The starting design was a 68-residue minibinder that laid two helices against a CBS domain-containing protein from Synergistota.

Target: MLVGDLMDRDLTAVSPGTTIAEAVEIMAGQRVTGIPVVGDDGKVVGFLSEKDIVKAALPGYFDLLRDSSFLPDYGQFQKRLQGISLERVDKYMQTQVIVLDEQDTDLNAAMVLITKSLKRAPVVKDGVFSGVLSRSDLLDYILHSKKEPSD

Starting design: NKERIKSLKMLLNQTLETIKYLAEKYIKYKKAGNKRKAKETLERYKRKVNLAKYFIRKLKEAIKKALQ

Here is the predicted structure of the unmutated complex.
Amino acid sequence: MLVGDLMDRDLTAVSPGTTIAEAVEIMAGQRVTGIPVVGDDGKVVGFLSEKDIVKAALPGYFDLLRDSSFLPDYGQFQKRLQGISLERVDKYMQTQVIVLDEQDTDLNAAMVLITKSLKRAPVVKDGVFSGVLSRSDLLDYILHSKKEPSD
Amino acid sequence: NKERIKSLKMLLNQTLETIKYLAEKYIKYKKAGNKRKAKETLERYKRKVNLAKYFIRKLKEAIKKALQ
């Protein structure tokens, strides 16, 4: 069974020039904690997660060593998060995105998701974003395919 | 600008494709008697319709700005 036969053909994404505020609104409305970033040609160029956004709003280790007043109280964290809200997604996204291909086998996909500790991964066809495959959907397929009637 | 308009058109098209897919998936689950997945799929469909409306609004704003 190929990934293309199992995947969820959900093409929800953002572009590199989408703002952080827009991406947060989209992720909240779509009830996802991470979203693929696709270029104008539909190719996956990154992945933005809530973790990336939170990390961007917290001071770095060297910032704290330089000036311990960078330790945020809630108001300072809120102000910093608001301060990056108009910045572009491509400044904060992960650029080393682990993707699956529609022609990958279900076993290959399972190995990738498990060994990389991924709950889900974008799926591509010729580099173009074509869907998502989740670990839960893959496990559900495996469990129920063993119960299908066969003669 | 031209880049933002192009990106929003692409994202809108992807959202419309997803809406079609979810509509077909809902019908499939309903015919199979899977009430739980049918309900979940309908909720996803509604959220994607809202996303399409969001992209349409942003696209209209971008076109209006480009004409100024």
């Amino acid at each position: 069974m190929l990934v293309g036969d199992l995947m969820d053909r959900d093409l929800t994404a953002v572009s590199p020039g989408t703002t952080i505020a827009e991406a947060v609104e989209i992720m909240a409305g779509q009830r996802v904690t991470g979203i693929p970033v696709v270029g104008d040609d539909g190719k996956v160029v990154g992945f933005l997660s809530e973790k990336d956004i939170v990390k961007a709003a917290l001071p770095g280790y060297f910032d704290l060593l330089r000036d311990s007043s960078f330790l945020p109280d809630y108001g300072q964290f809120q102000k910093r998060l608001q301060g990056i809200s108009l910045e572009r997604v491509d400044k904060y996204m992960q650029t080393q995105v682990i993707v699956l291909d529609e022609q990958d086998t279900d076993l290959n996909a399972a190995m990738v998701l498990i060994t990389k500790s991924l709950k889900r991964a974008p799926v591509v066809k010729d580099g173009v974003f074509s869907g998502v495959l989740s670990r839960s959907d893959l496990l559900d397929y495996i469990l129920h395919s063993k119960k299908e009637p066969s003669d | 600008n031209k880049e933002r308009i192009k990106s929003l058109k692409m994202l809108l098209n992807q959202t419309l494709e997803t809406i079609k897919y979810l509509a077909e998936k809902y019908i499939k689950y309903k015919k199979a008697g899977n009430k739980r997945k049918a309900k979940e799929t309908l909720e996803r469909y509604k959220r994607k319709v809202n996303l399409a409306k969001y992209f349409i609004r942003k696209l209209k704003e971008a076109i209006k700005k480009a004409l100024q």

The binder's first helix followed the target's loop from Asp8 to Ala13 and reached Val38 and Asp40. Its second helix lay against the target helix bearing Glu22, Glu25, Ile26 and Gln30. All structures and binding outcomes described here were computed, and none was tested by experiment.

## Variant 1: T18S and L51A

Binder Thr18 packed on the target's Asp10 and hydrogen-bonded to its Leu11 backbone, while binder Leu51 rested on the target's Ile26 and Gln30. With both shortened, predicted affinity was sharply lowered. No reliable pose emerged. Lost packing on both helices was a plausible cause, though neither substitution could be blamed alone.

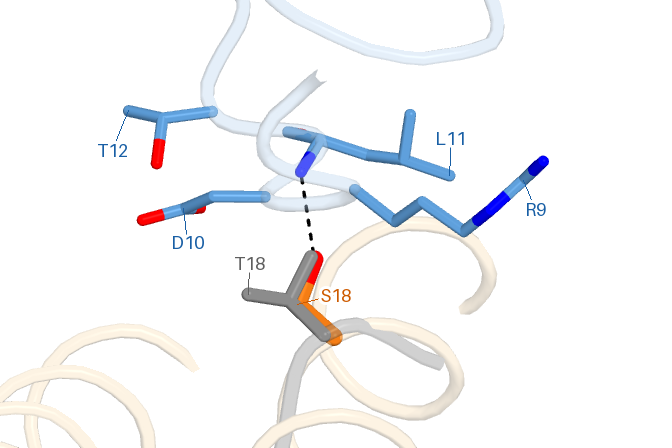
T18S beside target Arg9, Asp10, Leu11 and Thr12, with the old side chain gray, the new one orange and target residues blue. Dashes in these pictures mark polar contacts in a single prediction; the text goes by what most predictions agree on, which may be fewer bonds.

## Variant 2: L11V

Binder Leu11 covered the target's Ala13 and Val14. With L11V in place, modelled binding fell. Valine kept only the Val14 contact, and binder Met10 shifted from the target's Val38 toward Asp41 and Gly42. The shorter side chain probably could not span this nonpolar patch.

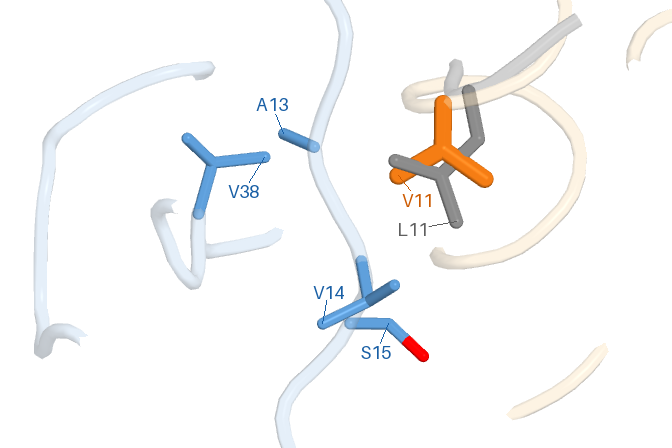
L11V near target Ala13, Val14, Ser15 and Val38.

## Variant 3: Y21I

Binder Tyr21 hydrogen-bonded to the target's Asp8 and packed against Asp8 and Arg9. The Y21I variant was predicted to bind less well. Isoleucine only grazed Arg9, and the salt bridge from binder Lys25 to Asp8 disappeared. This polar loop apparently suited tyrosine's reach and hydroxyl.

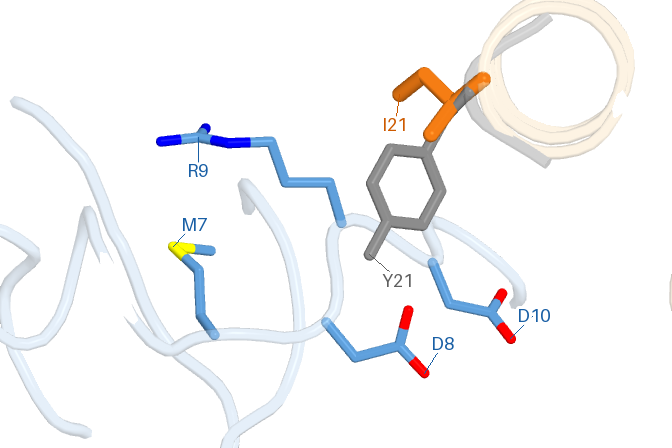
Y21I beside target Met7, Asp8, Arg9 and Asp10.

## Variant 4: Y54F

Binder Tyr54 lay on the target's Glu25 and Ile26. The computed verdict on Y54F was a gain, and it became the best design so far. Phenylalanine kept both contacts and added the target's Glu22, on which binder Lys58 now also packed. Removing a hydroxyl with no evident partner may have let the ring settle closer.

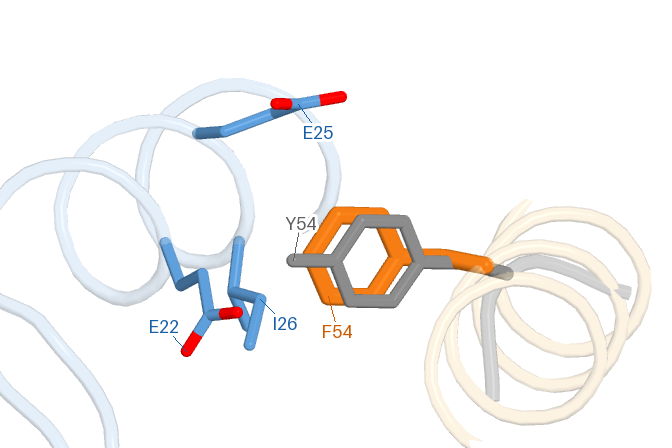
Y54F against target Glu22, Glu25 and Ile26.

## Variant 5: N13K

Binder Asn13 had no lasting contact with the target. Relative to the best design so far, N13K neither raised nor lowered predicted affinity appreciably. Lysine found no partner either, which probably explained the indifference, and Asn13 stayed.

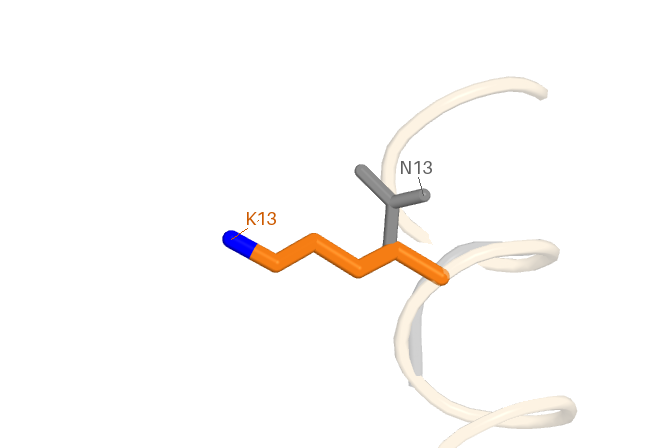
N13K, with no target residue close enough to draw.

## Variant 6: F55V

Binder Phe55 packed on the target's Ile26. With F55V in place, expected binding fell steeply. Valine made no stable target contact, and on the other helix, binder Leu11 lost the target's Ala13 and binder Gln14 lost its hydrogen bond to the target backbone. The large ring seemed to support the seating of both helices.

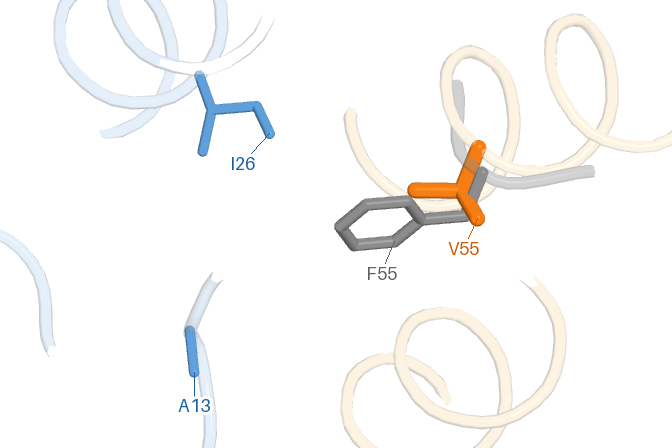
F55V near target Ala13 and Ile26.

## Variant 7: M10Y and K48Q

Binder Met10 lay across the target's Val38, Gly39 and Asp40. Binder Lys48 formed a salt bridge with the target's Asp10 and hydrogen bonds with Thr12 and Gln30. The doubly substituted variant was predicted to bind more weakly. Tyrosine traded Gly39 for Gly42, while glutamine kept the hydrogen bonds but lost the salt bridge. The missing charge was a likely cost, although the tyrosine could also have contributed.

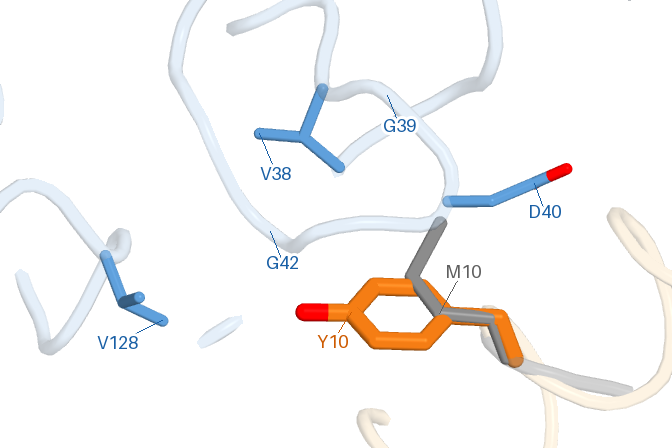
M10Y among target Val38, Gly39, Asp40, Gly42 and Val128.

## Variant 8: R44E and L51R

Binder Arg44 paired with the target's Asp8 and Asp10, and binder Leu51 packed on its Thr12, Ile26 and Gln30. The prediction for R44E with L51R was a heavy loss. The binder had no dependable placement. Glutamate would face two like charges and arginine would crowd a largely nonpolar site, so either could have been responsible.

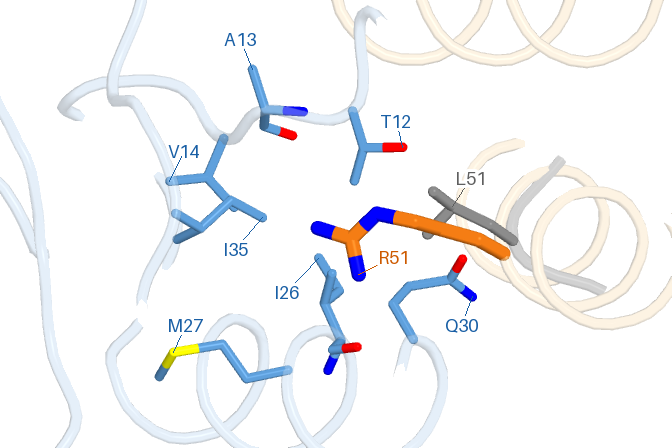
L51R, laid onto the earlier design's pose, near target Thr12, Ala13, Val14, Ile26, Met27, Gln30 and Ile35.

## Variant 9: K37R

Binder Lys37 only brushed the target's Asp140 at this stage. K37R left modelled affinity about where it had been and was not retained. Arginine did form a salt bridge with Asp140, but such a peripheral pair may gain little over contact with water.

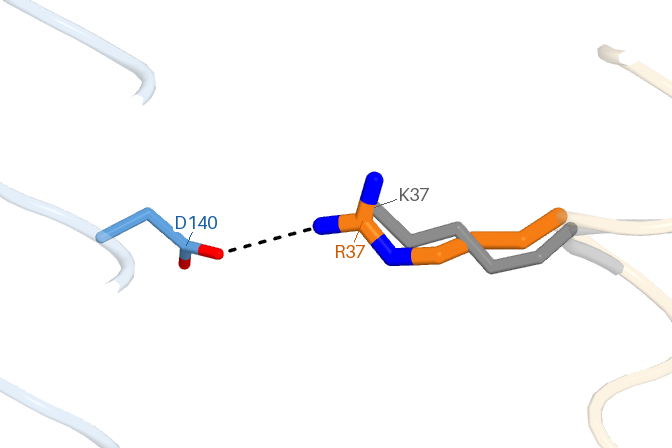
K37R beside target Asp140.

## Variant 10: R47S

Binder Arg47 packed on the target's Gln30 and Arg31, despite the latter's like charge, and its backbone hydrogen-bonded to Gln30. With R47S in place, predicted binding fell. Serine kept the backbone bond and added another to Gln30, but the packing vanished, as did the bridge from binder Lys25 to target Asp8. The long side chain's packing evidently outweighed any repulsion.

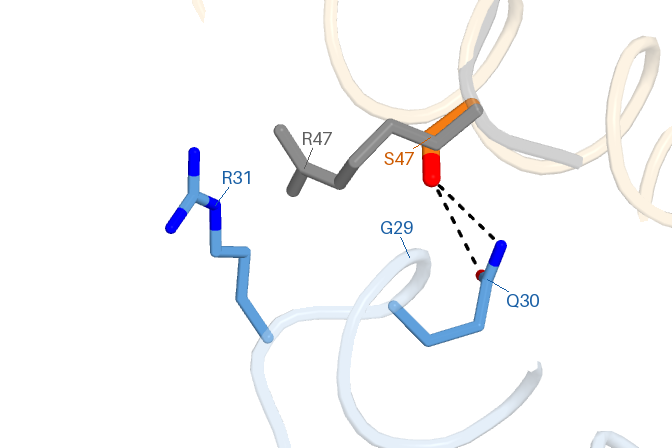
R47S near target Gly29, Gln30 and Arg31.

## Variant 11: K48P

Binder Lys48 linked the target's Asp10, Thr12 and Gln30. The K48P variant was expected to bind far more poorly. No convincing complex was obtained. Proline could offer neither the charge nor the side-chain hydrogen bonds, and it probably distorted the second helix too.

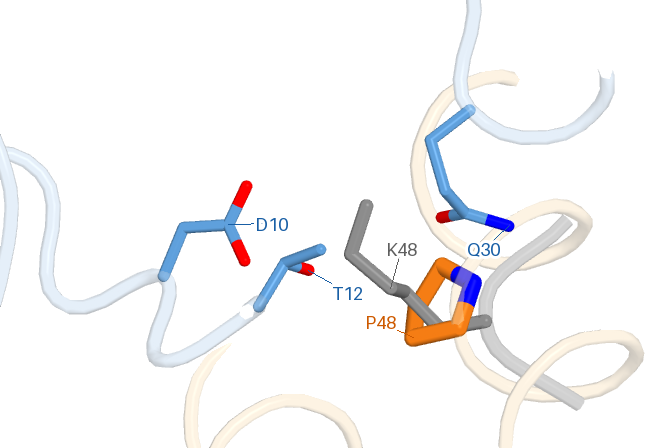
K48P with target Asp10, Thr12 and Gln30.

## Variant 12: L22Y

Binder Leu22 made no persistent target contact. The computed result for L22Y was a gain, and it was carried forward. Tyrosine packed on the target's Asp10 and hydrogen-bonded to it. This new attachment apparently outweighed the loss of two others, binder Arg44's bridge to Asp10 and binder Tyr21's bond to the target's Arg9 backbone.

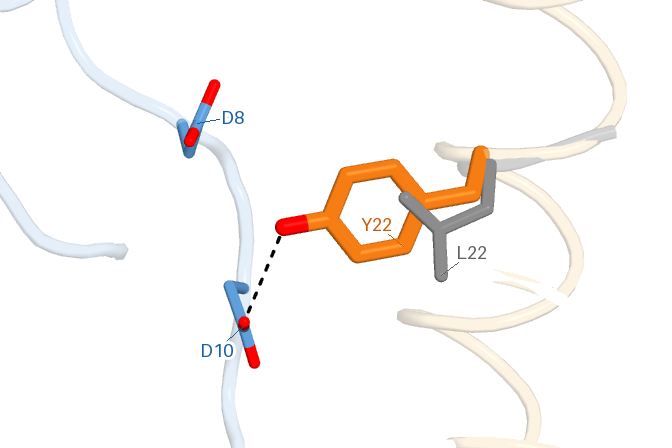
L22Y beside target Asp8 and Asp10.

## Variant 13: M10L and G33K

Binder Met10 touched the target's Val38, Gly39 and Asp40, whereas Gly33, in the binder's loop, had no regular partner. Together, the substitutions left predicted affinity essentially unaltered, and neither was kept. Leucine touched only Asp40 and lysine engaged nothing, suggesting some tolerance at position 10, unless the two effects cancelled.

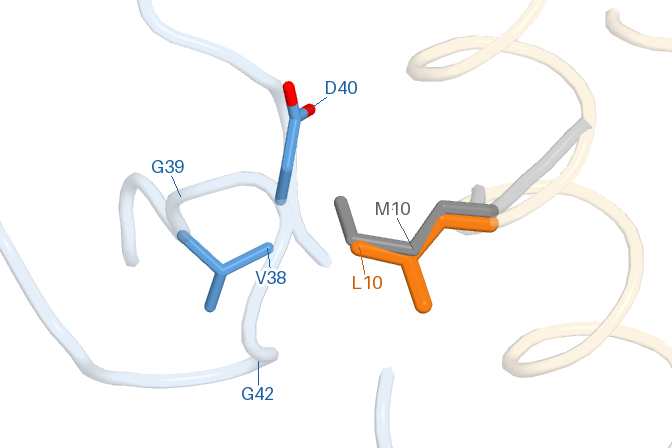
M10L near target Val38, Gly39, Asp40 and Gly42.

## Variant 14: K6R and K53I

Binder Lys6 packed on the target's Asp40, and binder Lys53 had no sustained target contact. With K6R and K53I in place, modelled binding stayed level, and the pair was not adopted. Arginine added a salt bridge to Asp40, isoleucine stayed clear of the target, and binder Gln14 lost its bond to the target's Leu11 backbone. Gain and loss may have balanced.

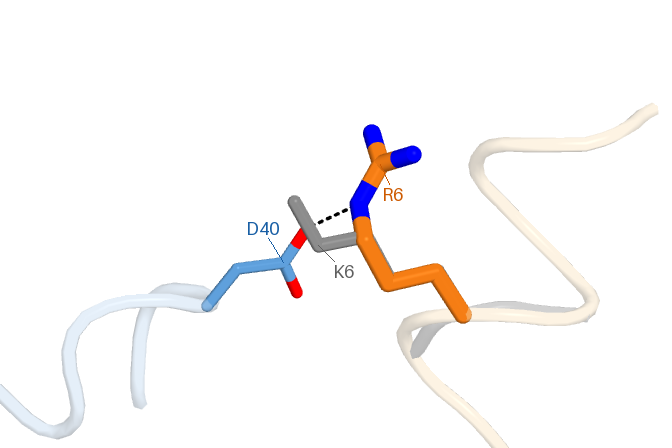
K6R beside target Asp40.

## Variant 15: K6R and K39Y

Binder Lys6 again started against the target's Asp40, while binder Lys39 lacked a steady partner. This variant was predicted to bind better and became the best design so far. Arginine again bridged to Asp40, tyrosine made no lasting target contact, and binder Lys37 lost a bridge to target Asp140. The contacts did not explain why this pair outperformed the previous one, so neither substitution could take the credit alone.

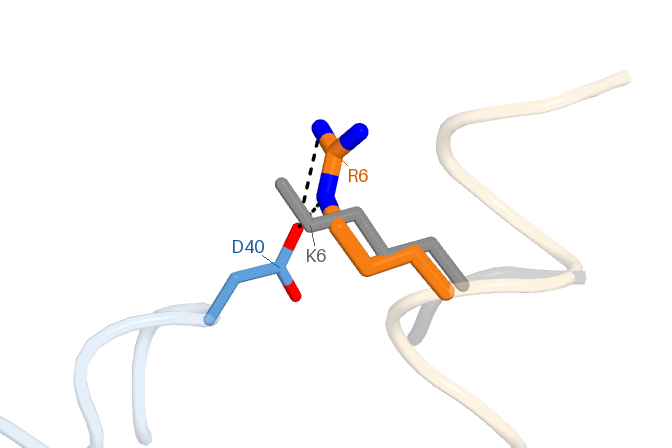
K6R with target Asp40.

## Variant 16: Y22F

Binder Tyr22 both packed on the target's Asp10 and hydrogen-bonded to it. The prediction for Y22F was a loss, so tyrosine stayed. Phenylalanine preserved the packing but not the hydrogen bond, and the return of binder Arg44's bridge to Asp10 did not compensate. Unlike the hydroxyl at position 54, this one had a partner and appeared to matter.

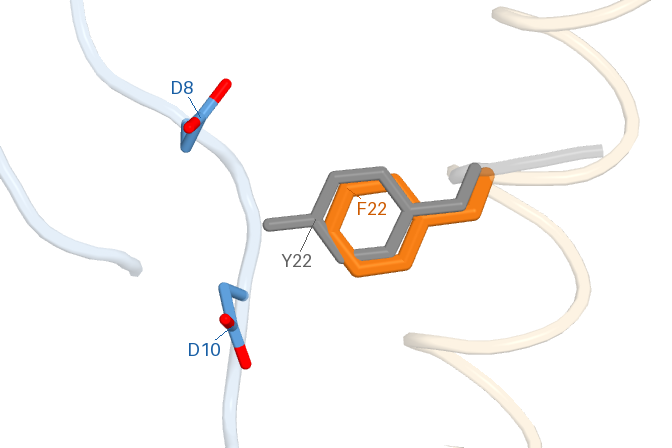
Y22F near target Asp8 and Asp10.

## What the target favored

The best design overall was variant 15, which carried K6R, L22Y, K39Y and Y54F and was predicted to bind far better than the start.

Final design: NKERIRSLKMLLNQTLETIKYYAEKYIKYKKAGNKRKAYETLERYKRKVNLAKFFIRKLKEAIKKALQ

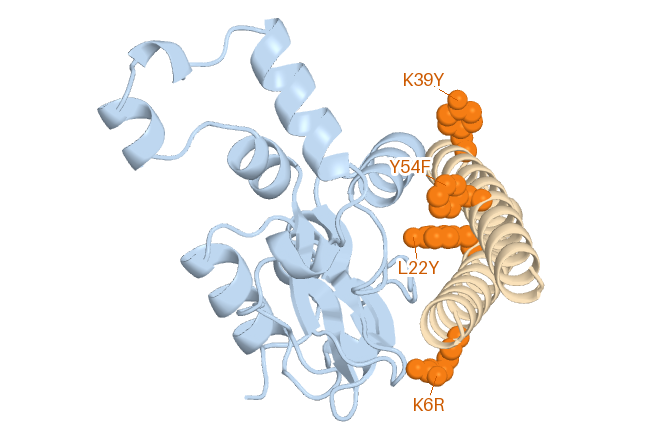
The final complex, with the target pale blue, the binder pale orange and side chains that differ from the start shown as orange spheres.

At the target's acidic Asp8 and Asp10, the predictions favored hydrogen-bond donors and positive charge. The binder supplied Tyr21 and Tyr22, supported by Lys25, Arg44 and Lys48. Around the target's Ala13, Val14 and Ile26, they favored substantial nonpolar side chains: binder Leu11, Phe54 and Phe55. Binder Arg47 was preferred to serine against the target's Gln30 and Arg31. Binder Thr18, Arg44 and Leu51 also appeared worth keeping, although each was changed only as part of a pair.

Added salt bridges to the target's Asp40 or Asp140 did not reliably improve predicted binding. The changes to avoid were shrinking binder residues 11, 21, 47 or 55, removing the Tyr22 hydroxyl and placing proline at 48. Less certainly, the predictions also argued against giving up positive charge near the acidic loop or putting a charge at position 51.